Scientist: A tyrosine sits among arginines on the helical face of our target, a bacterial bAvd-like domain-containing protein.

The target is: MKKQELPIIQKTYDLIKWYVPILNRLPRHHRFQLGDRMVSELYGLLESLIAVRYQQQKVPQLKALNVRLDLLRYQTRLLLDFELVSIDRYRYASEQINGVGIDLGGWLKQQLTLGS

The starting nanobody is: QVQLVESGGGLVQAGGSLRLSCAASGSTISDFDVGWYRQAPGKQRELVAVITSNGKTGYADSVEGRSTISSDNAKNTVYLQLSSLKPEDTAVYYCNALYVGPGYGYGRGFYWGQGTQVTVSS

Predicted starting complex, target first:
């Protein structure tokens, strides 16, 4: 049986699966400016989380990831402000990003108590 | 941490109105998207209305046209005004705050209130 993945990585993977198709279907004039930025950010987030697993000193990377989550939150807000997503989709995206943020905060707290 | 207290529920006759309040403490409500949910006996909790931290609103079809969600940041409170109440609006109403402010992480997430009962008699 395959081992269960870290919750933060699984949540981020699932968010990508849900969000990227939506972003790829944005109207053309938003897709290449906002959509492409967000897709790149989502993939980068997953890549960075996987990379942190293999770092001995994780704190700097975990702090940088918190900034990237803030960026994604603002980009998600822009989708709503530009009327590119429904309030229901906006709520769901925000909930999933927050869930990643909770796990990130827990991981960072664990590392700070270890003196990393 | 963040605490939410709902109030304003009660018994009301069909066609009446109520204003529900969700008072927050432990953080500023302006950093949150706030939703009102309701749960009738034997049913799943359902979304009623949302107000985002920057003031956008959304409503479920069942209350569209007869509800208004608003915030008063000075009082750290979100309101749900319900009018033209029907017996099918009878439920426990919960507010929910989702943190969307700066600095995601550190255990910030969903916060639920205890609920306030709304009962609409025919």
């Amino acid at each position: 049986m395959k081992k269960q993945e870290l919750p933060i990585i699984q949540k981020t993977y699932d968010l990508i699966k849900w969000y990227v198709p939506i972003l790829n279907r944005l109207p053309r004039h938003h897709r290449f400016q906002l959509g492409d930025r967000m897709v790149s950010e989502l993939y980068g987030l997953l890549e960075s989380l996987i990379a942190v697993r293999y770092q001995q000193q994780k704190v700097p990377q975990l702090k940088a990831l918190n900034v990237r989550l803030d960026l994604l939150r603002y980009q998600t807000r822009l989708l709503l402000d530009f009327e590119l997503v429904s309030i229901d989709r906006y709520r769901y995206a925000s909930e999933q990003i927050n869930g990643v943020g909770i796990d990130l905060g827990g991981w960072l707290k664990q590392q700070l108590t270890l003196g990393s | 941490q963040v605490q939410l207290v709902e109030s304003g529920g009660g018994l009301v006759q069909a066609g009446g109105s109520l204003r529900l309040s969700c008072a927050a403490s432990g953080s500023t409500i302006s950093d949150f998207d706030v939703g009102w949910y309701r749960q009738a006996p034997g049913k799943q909790r359902e979304l009623v209305a949302v107000i985002t931290s920057n003031g956008k609103t959304g409503y479920a079809d069942s209350v569209e046209g007869r509800s208004t969600i608003s915030s008063d940041n000075a009082k750290n409170t979100v309101y749900l005004q319900l009018s033209s109440l029907k017996p099918e609006d009878t439920a426990v109403y919960y507010c929910n705050a989702l943190y969307v402010g700066p600095g995601y992480g550190y255990g910030r997430g969903f916060y639920w209130g205890q609920g306030t009962q709304v009962t609409v008699s025919s």

Numbering sequentially along each chain, how do they meet?

Colleague: All structures and binding outcomes here are computed, not measured. Binder D33 in CDR1 hydrogen-bonds to that tyrosine, target Y90. CDR2 covers target R77, L80, I87 and Y90, while CDR3 reaches target R73 and the helix from R91 to L108.

Scientist: Is G58->A/Y104->P enhancing, neutral or detrimental?

Colleague: Neutral, by prediction. Binder A58 settles against target I87, while P104 gives up the tyrosine's contacts with target R73, I97 and N98 and only grazes N66. We keep the starting design.

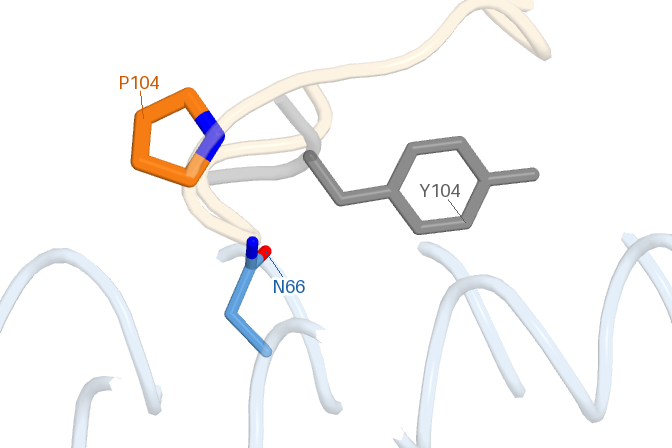
Y104->P near target N66, with the old side chain gray, the new one orange and target residues blue. These views use one predicted model apiece and draw its polar contacts as dashes; some don't hold up in repeat predictions, and the text doesn't count them.

Scientist: How would you characterise S53->T/N54->Q/L98->I?

Colleague: Predicted binding is essentially unchanged, so we leave these behind. Binder position 53 loses its hydrogen bond to target R77, but Q54 still touches that arginine. I98 keeps the leucine's contacts with target S94, E95 and N98 and adds R91.

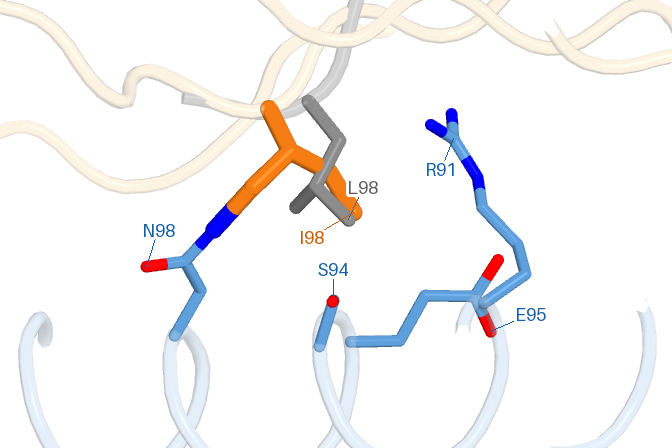
L98->I with target R91, S94, E95 and N98.

Scientist: Is T52->Y/G109->S a neutral change?

Colleague: No, it is predicted to be very detrimental, with no reliable binding arrangement. Binder T52 lay against target Y90, and G109 skimmed N98 and I102. Either larger side chain might crowd its site.

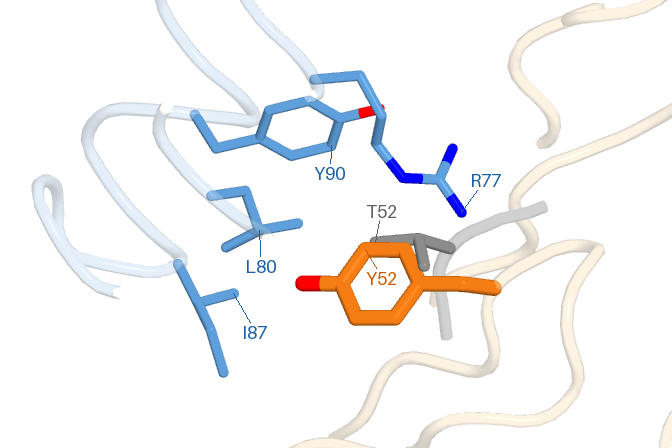
T52->Y with target R77, L80, I87 and Y90.

Scientist: Does N54->G/Y99->L make the binder less effective?

Colleague: No, more effective in the model, making this the best design so far. Binder G54 only brushes target R77, and L99 loses the tyrosine's faint contact with N98. Elsewhere, binder D33 gains a backbone-mediated hydrogen bond to target R91, and V100 meets Y74. The benefit may be indirect, and neither substitution can take sole credit.

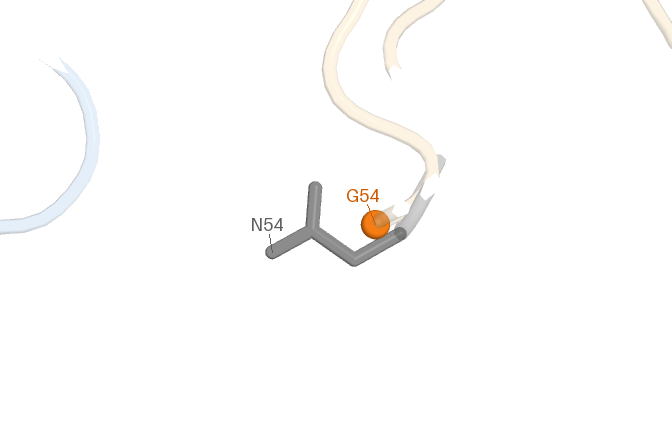
N54->G, with no target residue close enough to be drawn.

Scientist: Does D33->L strengthen or weaken that complex?

Colleague: It greatly weakens the predicted complex. The aspartate made a salt bridge with target R77 and hydrogen bonds to Y90 and R91. Leucine still touches Y90 and R91, but a hydrocarbon side chain probably cannot satisfy such polar neighbours.

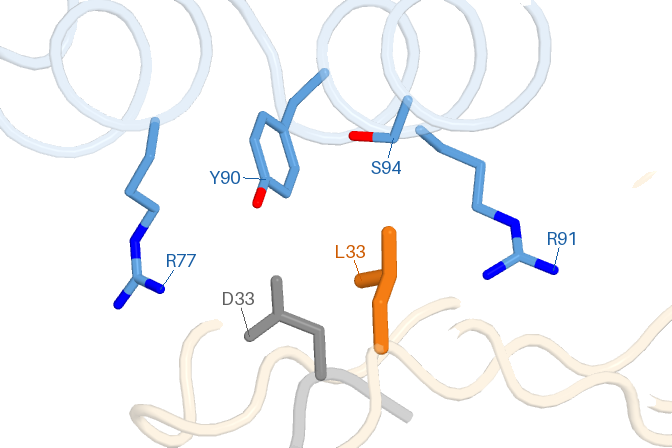
D33->L with target R77, Y90, R91 and S94.

Scientist: How would you classify D33->Q?

Colleague: Detrimental in the prediction, though less so than leucine. Glutamine hydrogen-bonds to target R91 but loses the Y90 hydrogen bond and R77 salt bridge. Polarity seems to help, with aspartate's charge and shorter reach suiting the site better.

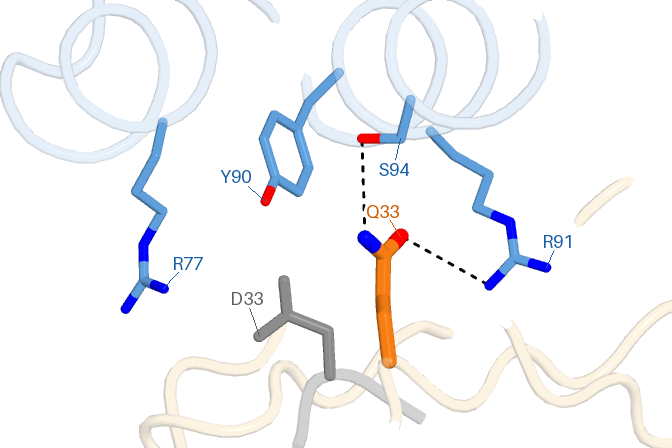
D33->Q with target R77, Y90, R91 and S94.

Scientist: What is the outcome of T57->K/R108->G?

Colleague: Impaired predicted binding. Binder position 57 loses a light touch on target I87, while 108 still skims N98. Those small changes explain little, although binder D33, L98 and V100 also lose contacts with target R91, Y90 and R73, respectively.

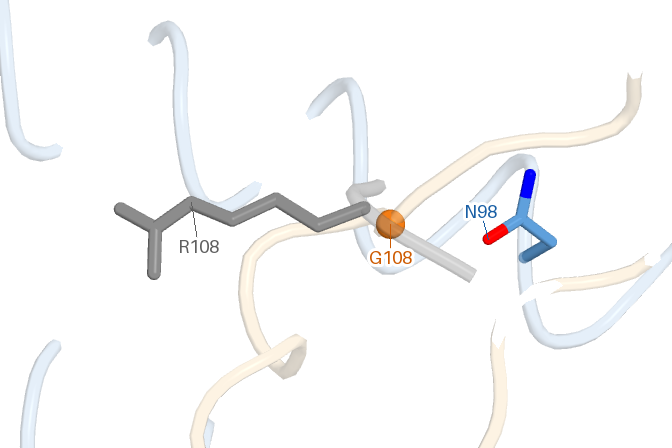
R108->G near target N98.

Scientist: Is G103->I neutral?

Colleague: No, it is computed to be strongly detrimental. The glycine had no lasting contact, whereas isoleucine reaches target R73 and G101. The binder shifts, and its D33, L98 and V100 lose those same contacts. In this loop, the added bulk seems to cost more than it gains.

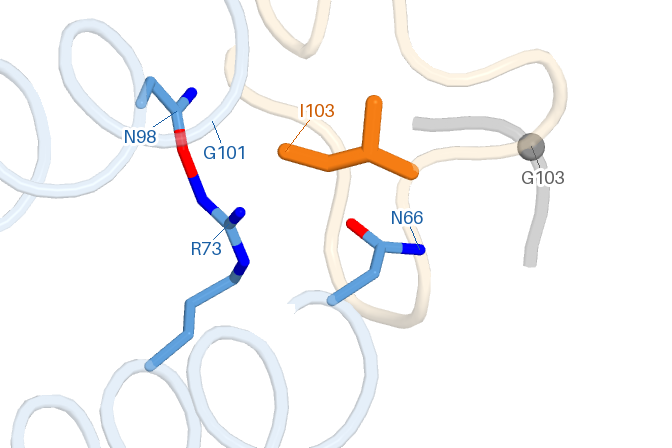
G103->I with target N66, R73, N98 and G101.

Scientist: Does Y104->F/G109->N/F110->I make binding less effective?

Colleague: Yes, the model says so. Binder N109 gains a hydrogen bond to target N98, and I110 keeps the contacts with E95 and N98. However, F104 drifts from target R73, and binder V100 loses R73 and Y74. A new hydrogen bond need not improve the whole interface.

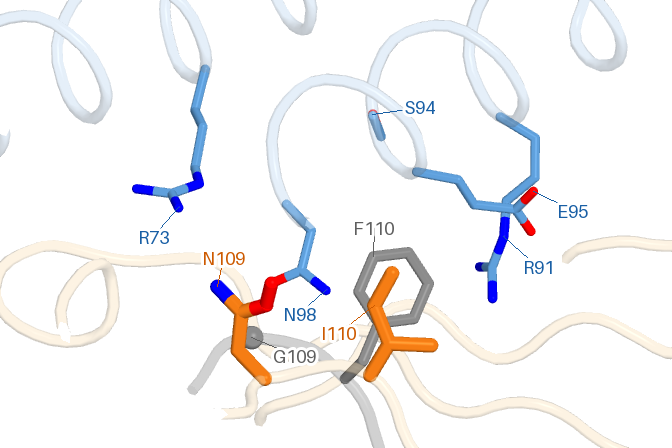
G109->N/F110->I with target R73, R91, S94, E95 and N98.

Scientist: Does S53->V/V100->S/G103->I strengthen or weaken the complex?

Colleague: It strengthens it in the prediction, and becomes the best design so far. Binder V53 gives up a hydrogen bond to target R77, while S100 makes one, replacing valine's contacts with R73 and Y74. The binder shifts, and D33 loses its salt bridge. I103 now lies against target G101 and I102, with a backbone hydrogen bond to N66. Since G103->I alone does poorly, its companions probably let the loop settle differently.

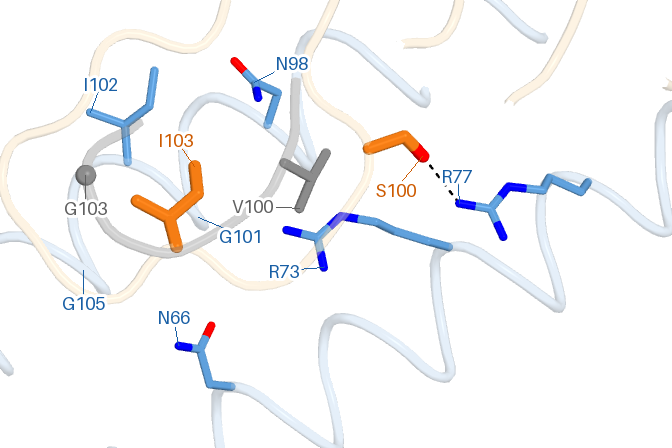
V100->S/G103->I with target N66, R73, R77, N98, G101, I102 and G105.

Scientist: On that background, how do you classify Y104->P?

Colleague: Very detrimental, by prediction. The tyrosine rested against target L108, proline makes no lasting contact, and binder Y106 loses target G106. Proline is tolerated alongside G58->A in the starting design, so its cost probably depends on how the loop sits.

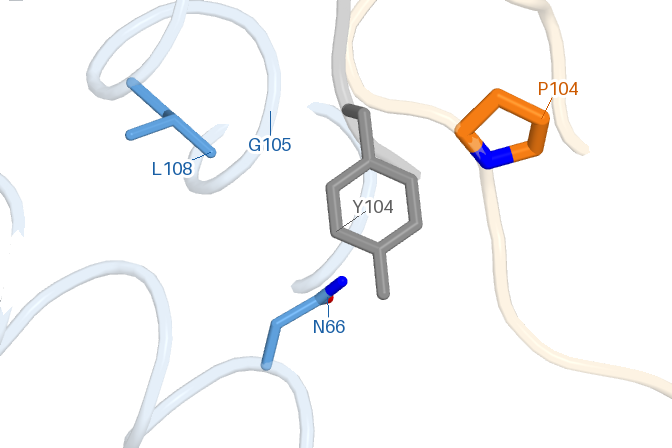
Y104->P with target N66, G105 and L108.

Scientist: Can you characterise S100->G/G105->R/G107->L?

Colleague: Predicted binding is severely impaired. Binder position 100 loses its hydrogen bond to target R77, 105 its backbone bond to target G106, and 107 its light touch on I102. Backbone bonds from binder G101 and I103 also go. Moving glycines around may reshape the loop, but no single substitution can be blamed.

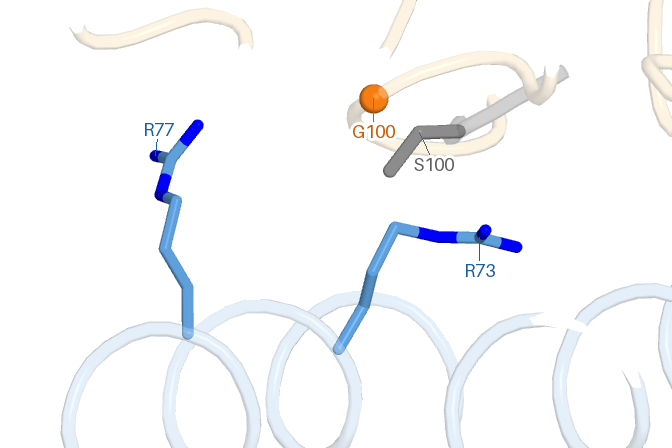
S100->G with target R73 and R77.

Scientist: Is D33->S/L99->W/G107->S neutral for binding?

Colleague: No, it is predicted to be highly detrimental, and no convincing complex emerges. Binder D33 hydrogen-bonded to target Y90, while L99 and G107 only brushed N98 and I102. Losing aspartate is a plausible cause, given its other replacements, though tryptophan's bulk could also matter.

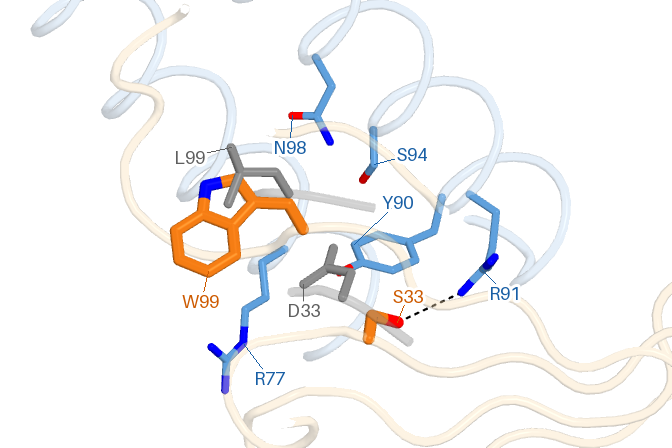
D33->S/L99->W with target R77, Y90, R91, S94 and N98.

Scientist: Does L98->A/Y104->L leave the binder less effective?

Colleague: Yes, far less in the model, which cannot place it reliably. Binder L98 spanned target R91, S94, E95 and N98, and Y104 touched L108. Alanine is probably too short to cover that stretch as leucine and isoleucine do, but its effect is not isolated.

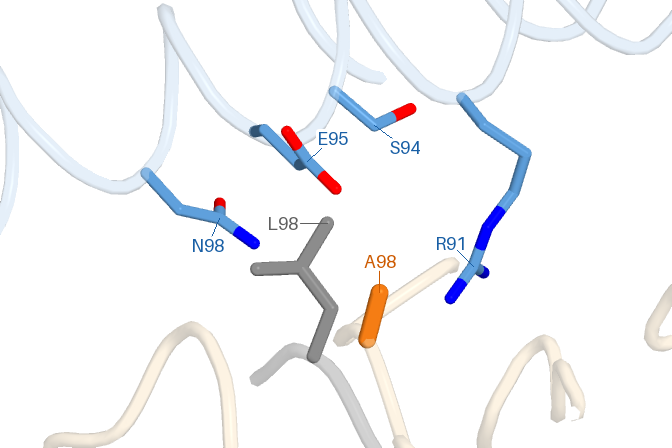
L98->A with target R91, S94, E95 and N98.

Scientist: Does F110->N strengthen or weaken the complex?

Colleague: It strengthens the modelled complex, giving the best design so far. Phenylalanine leaned on target E95, whereas asparagine just grazes N98, and binder Y104 loses its packing with target L108. These contacts don't explain the gain, though a small polar side chain may suit the polar surroundings.

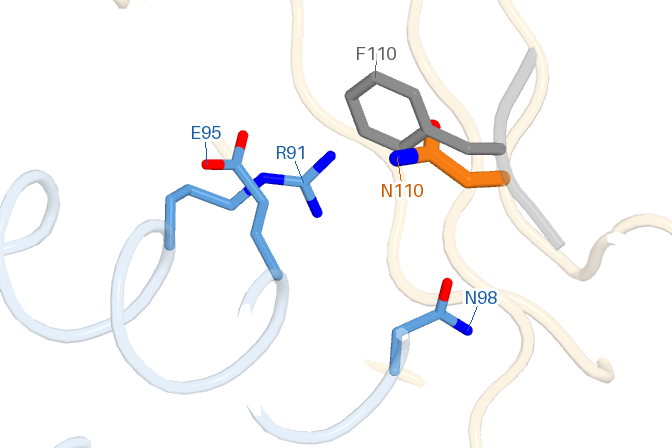
F110->N with target R91, E95 and N98.

Scientist: Where would you class G109->S from there?

Colleague: As strongly detrimental to predicted affinity. Serine presses against target N98, which glycine only skimmed, while binder L98 loses R91 and N98, and L47 loses R91. A side chain here may displace its neighbours, which would fit the other designs that replace this glycine.

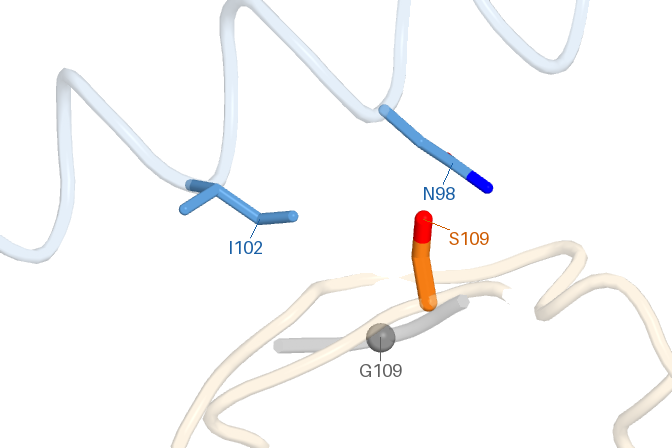
G109->S with target N98 and I102.

Scientist: What happens with D31->L/Y104->P?

Colleague: Predicted binding is impaired. Binder position 31 has no lasting contact either way. Y104 brushed target N66, G105, L108 and K109, and proline keeps only G105. Binder L47, V50 and P102 also lose contacts with target R91, I87 and D70, respectively, though we cannot tell which substitution is responsible.

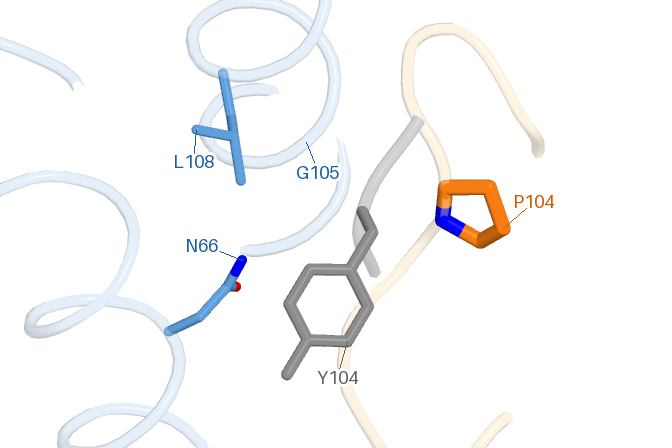
Y104->P with target N66, G105 and L108.

Scientist: Which design is best overall?

Colleague: The one carrying S53->V/N54->G/Y99->L/V100->S/G103->I/F110->N. It is predicted to bind far better than the start, with a confidently modelled interface.

Its sequence is: QVQLVESGGGLVQAGGSLRLSCAASGSTISDFDVGWYRQAPGKQRELVAVITVGGKTGYADSVEGRSTISSDNAKNTVYLQLSSLKPEDTAVYYCNALLSGPIYGYGRGNYWGQGTQVTVSS

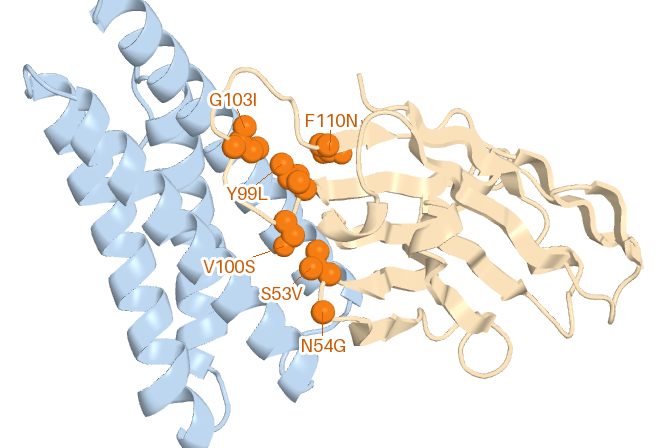
The final complex, with the target pale blue, the binder pale orange and side chains that differ from the start as orange spheres.

Scientist: So what does this target want from a binder?

Colleague: The predictions favor aspartate at binder 33, hydrogen-bonded to target Y90, and a branched hydrophobic side chain at 98, lying across target R91, S94, E95 and N98. Around these, binder Y37 and N96 hydrogen-bond to target R91, L47 and V50 cover I87, T52 meets Y90, and K56 forms a salt bridge with E83.

In CDR3, they favor backbone hydrogen bonds from binder G101, I103 and G105 to target R73, N66 and G106, respectively, with binder Y106 against target G106 and K109. Isoleucine at 103 is favored only together with V53 and S100, and asparagine is preferred to phenylalanine at 110. They argue against replacing binder D33, adding a side chain at G109, or putting proline at 104 once the loop has shifted, and more tentatively against shrinking L98 or enlarging T52.